The target is the nucleotide-binding protein Tcr_1902 from Hydrogenovibrio crunogenus.

Target sequence: MPSFDIVSELDQHELTNAVDQANKEVTTRYDFKGTDSSFELKESMVTLKTESEFQLQQMLNILIEKANRRGIDVKCMEVKDPEIQLKTAKQVVEMKEGLDAPLAKKIIKAIKESKIKVQAAKQEDTIRVTGKKRDDLQAVMQLLKGMEDLDMPLQFNNFRD

Starting binder sequence: QRRLTAAEEQDRISFKYLAFSEAVKRMPPAEAEREAEELIQDLERAISQVPPIHAFQAELLLKRVKRKQRAYREQAEELARAQ

This is the structural model for those sequences.
Amino acid sequence: MPSFDIVSELDQHELTNAVDQANKEVTTRYDFKGTDSSFELKESMVTLKTESEFQLQQMLNILIEKANRRGIDVKCMEVKDPEIQLKTAKQVVEMKEGLDAPLAKKIIKAIKESKIKVQAAKQEDTIRVTGKKRDDLQAVMQLLKGMEDLDMPLQFNNFRD
Amino acid sequence: QRRLTAAEEQDRISFKYLAFSEAVKRMPPAEAEREAEELIQDLERAISQVPPIHAFQAELLLKRVKRKQRAYREQAEELARAQ
Repeated sequence: MPSFDIVSELDQHELTNAVDQANKEVTTRYDFKGTDSSFELKESMVTLKTESEFQLQQMLNILIEKANRRGIDVKCMEVKDPEIQLKTAKQVVEMKEGLDAPLAKKIIKAIKESKIKVQAAKQEDTIRVTGKKRDDLQAVMQLLKGMEDLDMPLQFNNFRD
Repeated sequence: QRRLTAAEEQDRISFKYLAFSEAVKRMPPAEAEREAEELIQDLERAISQVPPIHAFQAELLLKRVKRKQRAYREQAEELARAQ
């Protein structure tokens, strides 16, 4: 039967490139000259380090802009509260991916309430949608694209006949 | 009156939050709660005036200030009961 997966995936290559571009901007901007300012990416965690809370706020804006330019949705960013000391400022941004249980339940409920003739099942951190007709699969995708109250960006992949 | 760019608005909000964050350390809770309310209204206005990508940090600050305001309100209510 035709099927596809609903996912929320983070492209690590694009994240690396966004962080590299953010570091490049901080290195060249006059307002950061002579400061100990950097972005460090470790797996899905971006750590911002600089010398003041104001500079942290500027660096966060830089990261958001570089990520957005590469198609990374801010919805996947969990921004932790900053740690501010006299001459140091640090902030962690966790990059989220996958569909957790509450979000998966919300999506499956929406599909069920739509009365579209498909089966939707959670698969670890994704959802498999299976149906007899391709038009029904497309209707599910349109339904989900119209949902504005989702806490994560969605992608559709792994199309099968 | 000149309208601020999105970047200038972000800088204005950042400075205003930082000034608030320092000032409330030396305020009674009832006064801090009122100062938080003024900042919340300014943040909500600023969020409405910029594109969503530029609003994201202001939305983070708004959530943080609202959390602080609730704590200040609870502290002020506790002090009022102790009197």

Every structure and every effect on binding described here comes from computation, not from experiment.

## Mutant 1: position 57

In the starting binder, the first parent, Gln57 lies against the target's own Gln57 and hydrogen-bonds to its backbone and to target Asn61. What does threonine in place of the binder's Gln57 do?

Result: Predicted binding is about the same, and the parent is kept. Threonine loses the contacts with target Gln57 but still bonds to Asn61 and now meets target Leu60, which may compensate.

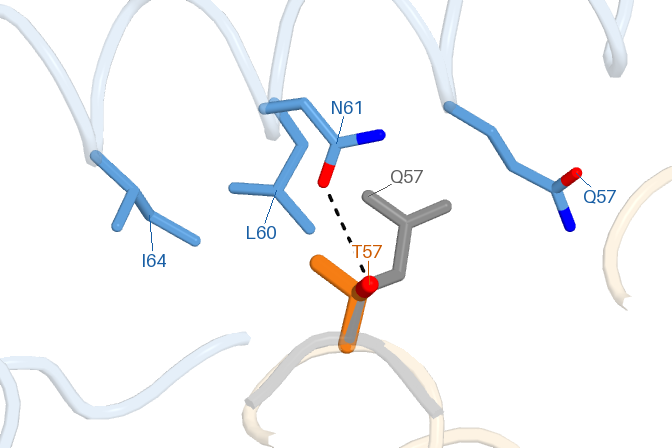
Threonine (new, orange) in place of Gln57 (old, gray), with target Gln57, Leu60, Asn61 and Ile64 in blue. Throughout, dashed lines are the polar contacts of just the one model drawn; the discussion ignores those that don't recur across predictions.

## Mutant 2: positions 10 and 56

Binder Gln10 hydrogen-bonds to target Asn61, while Phe56 rests on target Ile64, Val74 and Val79. What follows from asparagine in place of Gln10 and methionine in place of Phe56?

Result: The pair is predicted to diminish binding and is dropped. Asn10 makes no lasting contact, Met56 misses Val79, and binder Gln57 loses its bond to the target backbone. Shorter reach at position 10 or the missing ring at 56 could be responsible.

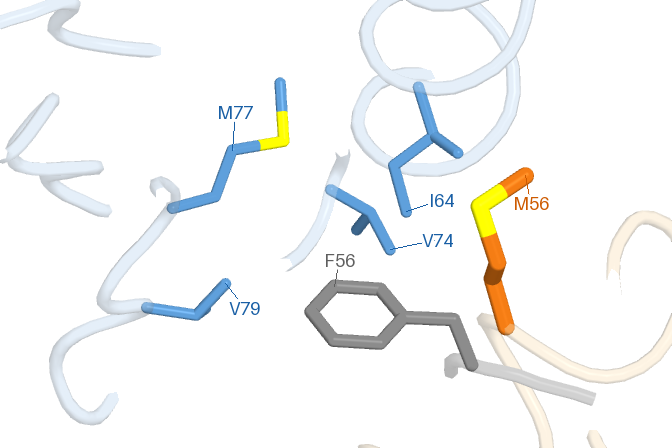
Methionine in place of Phe56, with target Ile64, Val74, Met77 and Val79.

## Mutant 3: position 17

Binder Tyr17, on helix 1, only grazes target Glu53 and Gln57. How does asparagine in place of Tyr17 fare?

Result: The mutant ranks lower, so the parent stays. Asn17 grazes the same residues, so its own contacts offer no explanation. The effect may be indirect: binder Ser14 settles against target Gln57, and binder Arg64 loses its salt bridge to Glu53.

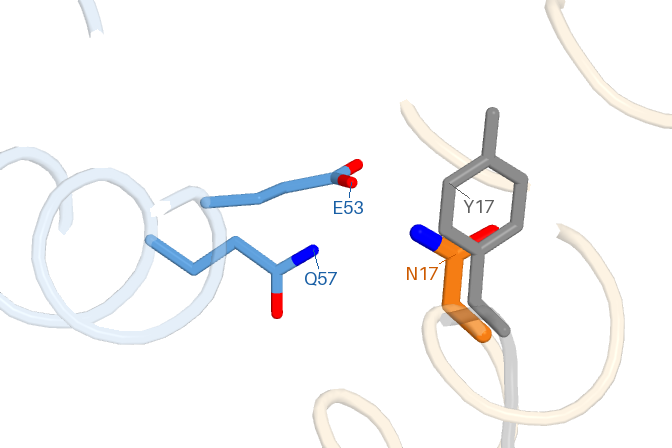
Asparagine in place of Tyr17, with target Glu53 and Gln57.

## Mutant 4: positions 56 and 67

On binder helix 3, Phe56 covers target Ile64, Val74 and Val79, and Arg67 forms a salt bridge with target Asp81. What happens with isoleucine in place of Phe56 and lysine in place of Arg67?

Result: This is expected to be a far weaker binder and is discarded. It cannot be placed reliably on the target, so its contacts are unknown. Isoleucine may cover the hydrophobic patch poorly, lysine may fall short of Asp81, or both.

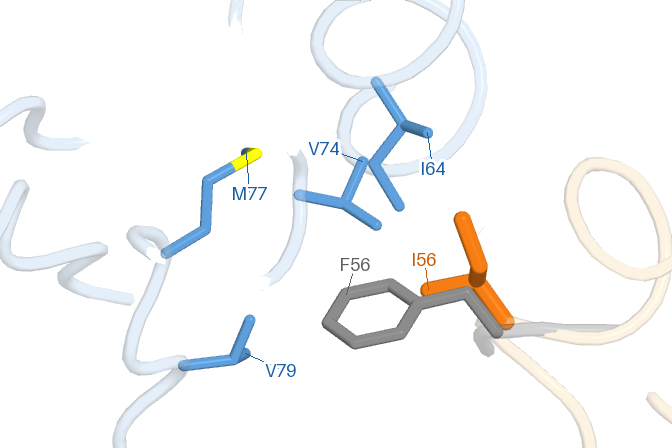
Isoleucine in place of Phe56, with target Ile64, Val74, Met77 and Val79.

## Mutant 5: position 64

Binder Arg64 forms salt bridges with target Glu53 and Asp81 and leans on Pro82. What is the effect of lysine in place of Arg64?

Result: The mutation is predicted to diminish binding and is not kept. Lys64 makes neither bridge and merely brushes Pro82. Positive charge alone seems insufficient, probably because arginine's longer, forked side chain can span two carboxylates.

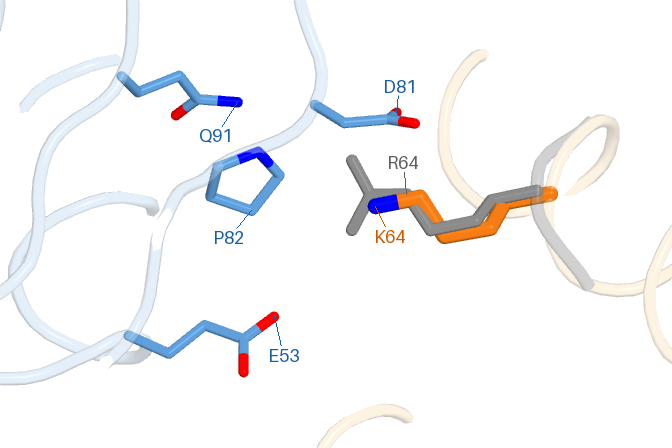
Lysine in place of Arg64, with target Glu53, Asp81, Pro82 and Gln91.

## Mutant 6: position 15

Binder Phe15 sits against target Phe54. How does tryptophan in place of Phe15 compare?

Result: The two rank about level, and the parent remains. Trp15 also meets Phe54, while binder Gln57 loses its hydrogen bond to target Asn61. The larger ring finds no further partner, which may be why it adds nothing.

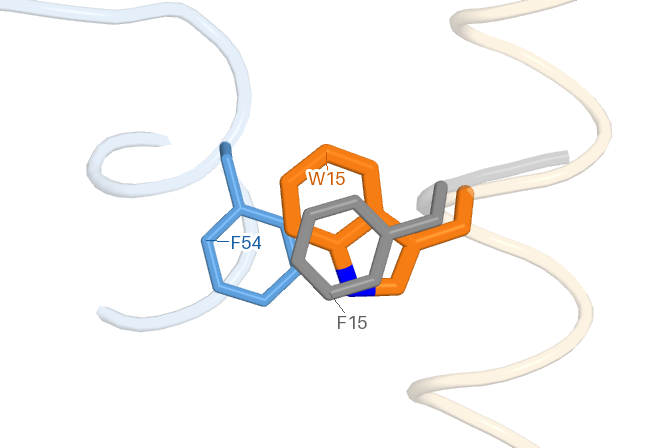
Tryptophan in place of Phe15, with target Phe54.

## Mutant 7: position 53

Binder Ile53, on helix 3, touches Ile64 and Asn68 on a target helix. What does leucine in place of Ile53 do?

Result: It is predicted to boost binding, and this mutant becomes the parent. Leu53 has the same two partners, so the contacts leave the gain unexplained. Leucine branches farther from the backbone and generally suits helices better, so it may steady the helix or fit more snugly.

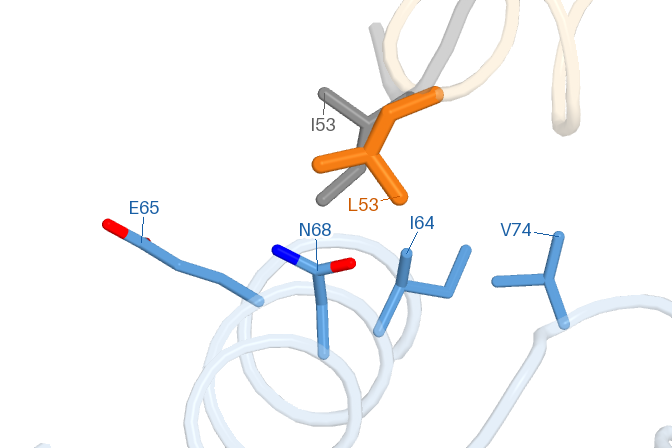
Leucine in place of Ile53, with target Ile64, Glu65, Asn68 and Val74.

## Mutant 8: positions 56 and 57

Binder Phe56 lies on target Ile64, Val74 and Val79, and its neighbor Gln57 hydrogen-bonds to target Asn61 and the backbone of target Gln57. What comes of methionine in place of Phe56 and histidine in place of Gln57?

Result: The mutant ranks far lower and is set aside. No dependable bound arrangement emerges. The mutations may disturb hydrophobic packing and adjacent hydrogen bonds at once, but their shares cannot be separated.

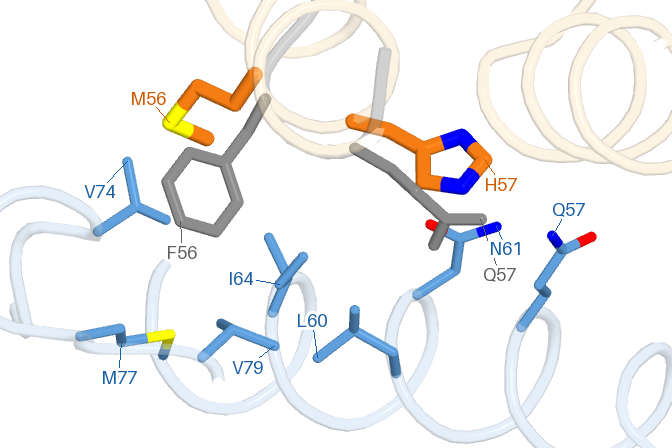
Methionine in place of Phe56 and histidine in place of Gln57, overlaid on the parent's pose, with target residues including Gln57, Asn61, Ile64 and Val79.

## Mutant 9: positions 10 and 15

On binder helix 1, Gln10 hydrogen-bonds to target Asn61 and Phe15 touches target Phe54. What happens with arginine in place of Gln10 and leucine in place of Phe15?

Result: A stronger binder is expected, and both mutations join Leu53 in the parent. Arg10 lies along Asn61 and forms a salt bridge with target Glu65, while Leu15 keeps the Phe54 contact. The new charge pair is a plausible cause, although neither mutation is tested alone.

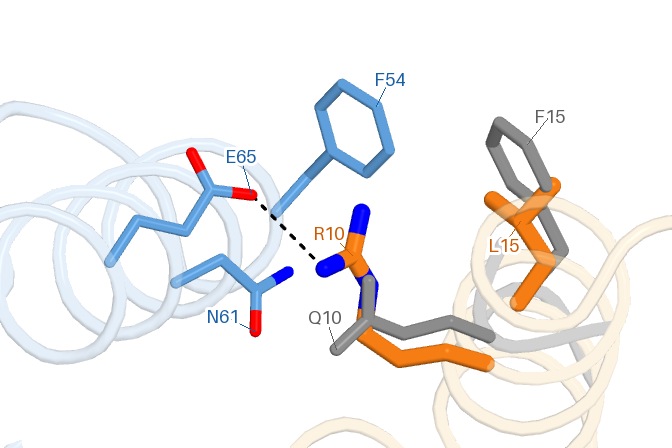
Arginine in place of Gln10 and leucine in place of Phe15, with target Phe54, Asn61 and Glu65.

## Mutant 10: position 18

Binder Leu18 nestles against target Glu53, Phe54 and Gln57. How does valine in place of Leu18 fare?

Result: The ranking hardly moves, so Leu18 stays. The smaller valine keeps Glu53 and Phe54 but misses Gln57, and binder Arg64 loses its bridge to Glu53. Binder Ser14, Tyr17 and Leu61 gain contacts with target Phe54, Glu53 and Gln57, respectively, perhaps offsetting those losses.

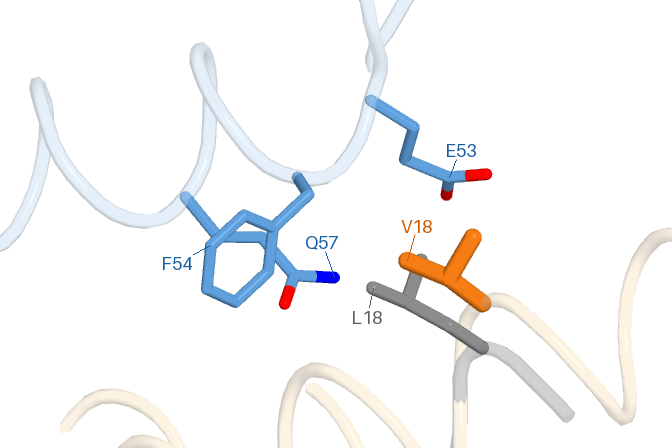
Valine in place of Leu18, with target Glu53, Phe54 and Gln57.

## Mutant 11: position 38

Binder Glu38, on helix 2, has no consistent contact with the target. What is the effect of leucine in place of Glu38?

Result: Binding is predicted to be essentially unchanged, and the parent is retained. Leu38 does not engage the target either, which probably explains why removing the charge matters so little.

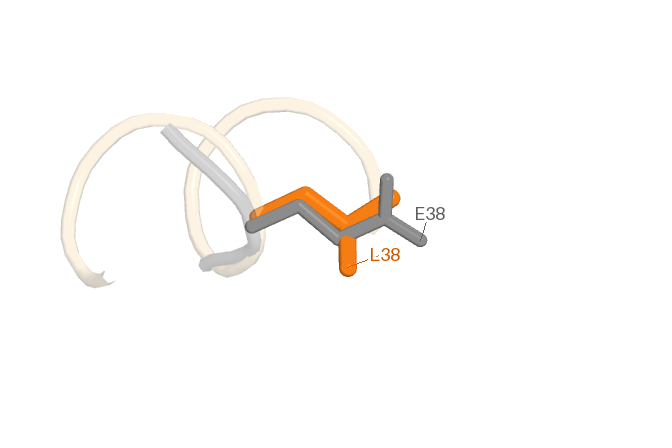
Leucine in place of Glu38, with no target residue close enough to draw.

## Mutant 12: positions 56 and 64

In this parent, Phe56 contacts target Ile64, Val74, Met77 and Val79, while Arg64 bridges target Glu53 and Asp81 and touches Pro82. What follows from methionine in place of Phe56 and glutamate in place of Arg64?

Result: Together they are predicted to diminish binding greatly, and neither is kept. The modelled complex is too uncertain to show contacts. Glutamate would likely repel the two target acids, and losing the aromatic ring may add to the cost.

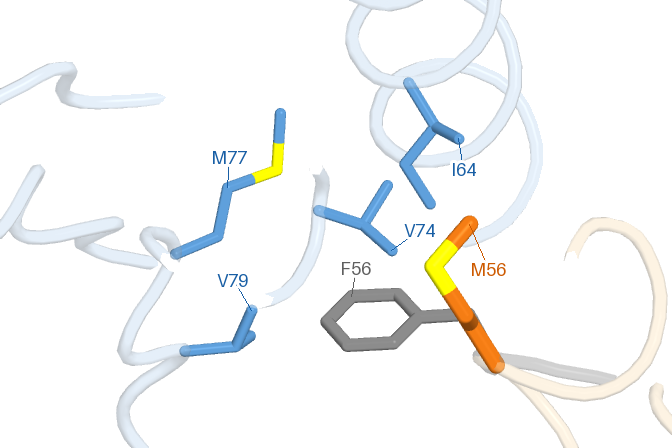
Methionine in place of Phe56, overlaid on the parent's pose, with target Ile64, Val74, Met77 and Val79.

## Mutant 13: positions 10 and 13

Binder Arg10 touches target Asn61 and pairs with Glu65, whereas binder Ile13 has no regular target partner. What happens with glutamine in place of Arg10 and leucine in place of Ile13?

Result: The mutant is expected to be a weaker binder, so the parent stands. Gln10 only skims Asn61, and Leu13 finds no partner. Elsewhere, binder Leu53 loses target Ile64, while binder Asp11 gains a hydrogen bond to target Gln58 and binder Ser14 meets target Phe54. The decline fits a useful role for Arg10, though Leu13 may contribute.

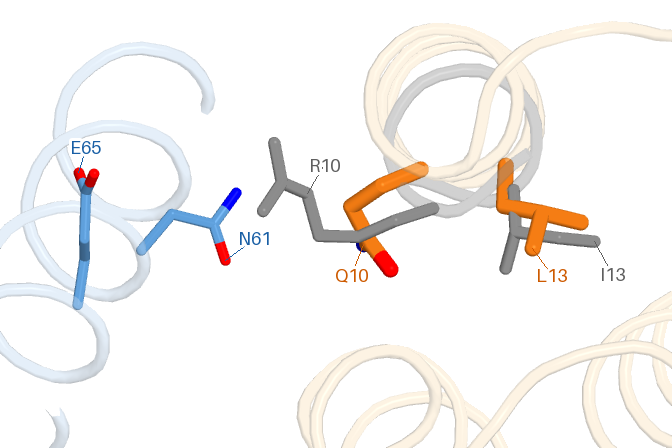
Glutamine in place of Arg10 and leucine in place of Ile13, with target Asn61 and Glu65.

## Mutant 14: position 13

Binder Ile13 sits on helix 1 without a lasting target contact. What does valine in place of Ile13 do?

Result: The mutant ranks higher and becomes the parent. Val13 makes no lasting contact either, so its contacts do not explain the gain. A smaller side chain might subtly alter how the helix sits.

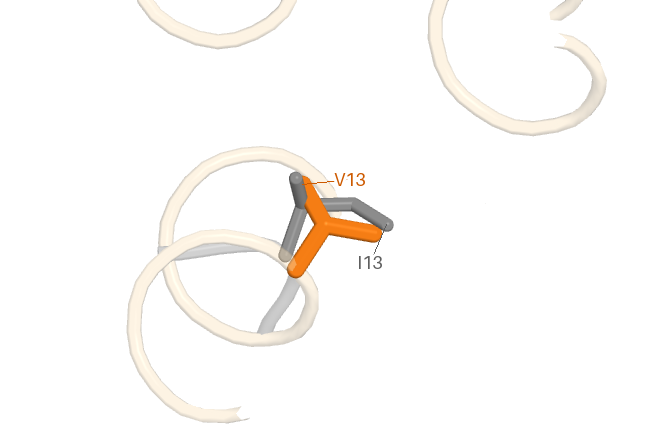
Valine in place of Ile13, with no target residue close enough to draw.

## Mutant 15: positions 57 and 60

Binder Gln57 touches target Gln57 and Leu60, and hydrogen-bonds to the former's backbone and to target Asn61. The binder's own Leu60 rests on target Val79. What comes of leucine in place of Gln57 and valine in place of Leu60?

Result: Predicted binding stays about the same, and the parent is kept. Leu57 retains only the packing against target Gln57, and Val60 still reaches Val79. The hydrogen bonds therefore seem dispensable, unless the two mutations offset each other.

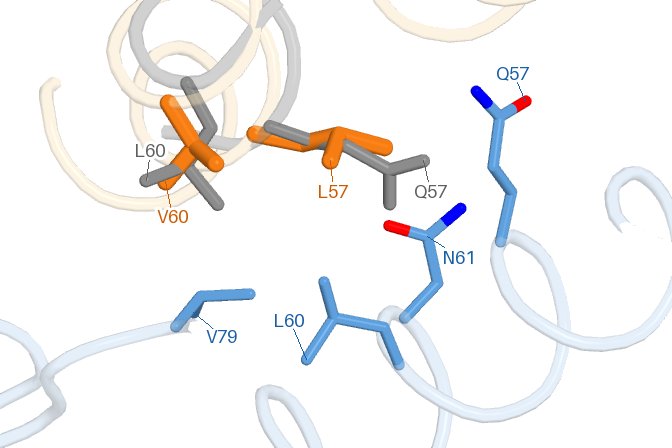
Leucine in place of Gln57 and valine in place of Leu60, with target Gln57, Leu60, Asn61 and Val79.

## What the predictions favor

The best design is mutant 14, which carries Arg10, Val13, Leu15 and Leu53 and ranks far higher than the starting binder.

Final sequence: QRRLTAAEERDRVSLKYLAFSEAVKRMPPAEAEREAEELIQDLERAISQVPPLHAFQAELLLKRVKRKQRAYREQAEELARAQ

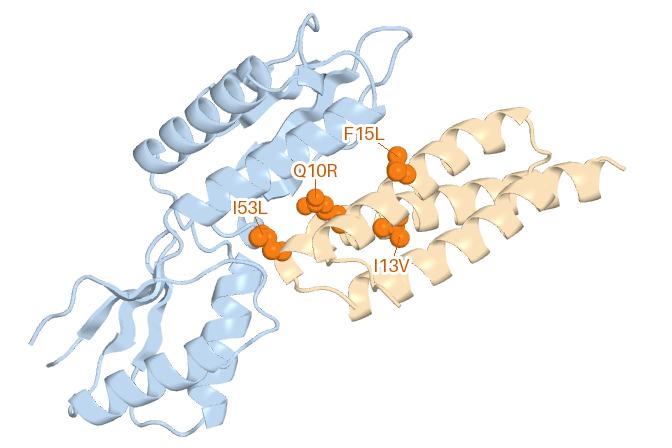
The final complex, with the target pale blue, the binder pale orange and side chains that differ from the start as orange spheres.

On binder helix 3, the predictions favor phenylalanine at 56 over the target's hydrophobic Ile64, Val74, Met77 and Val79. It is flanked by leucine at 53, against target Ile64 and Asn68, and an aliphatic residue at 60, against Val79. Farther along, Arg64 pairs with target Glu53 and Asp81, and Arg67 with Asp81. Binder position 57 is more permissive, accepting threonine or, alongside Val60, leucine.

On helix 1, they favor hydrophobic side chains at 15 and 18 around target Phe54, with some freedom in size. Arginine at 10, beside target Asn61, also appears useful, although its bridge to Glu65 is absent from the final model. Valine at 13 and tyrosine at 17 are preferred despite little or no direct contact.

The changes to avoid are lysine or an acid at binder position 64, asparagine at 17, and replacement of Phe56. Every mutant lacking that ring ranks lower or far lower, though each carries a second mutation, and the acid at 64 is likewise tested only as part of a pair.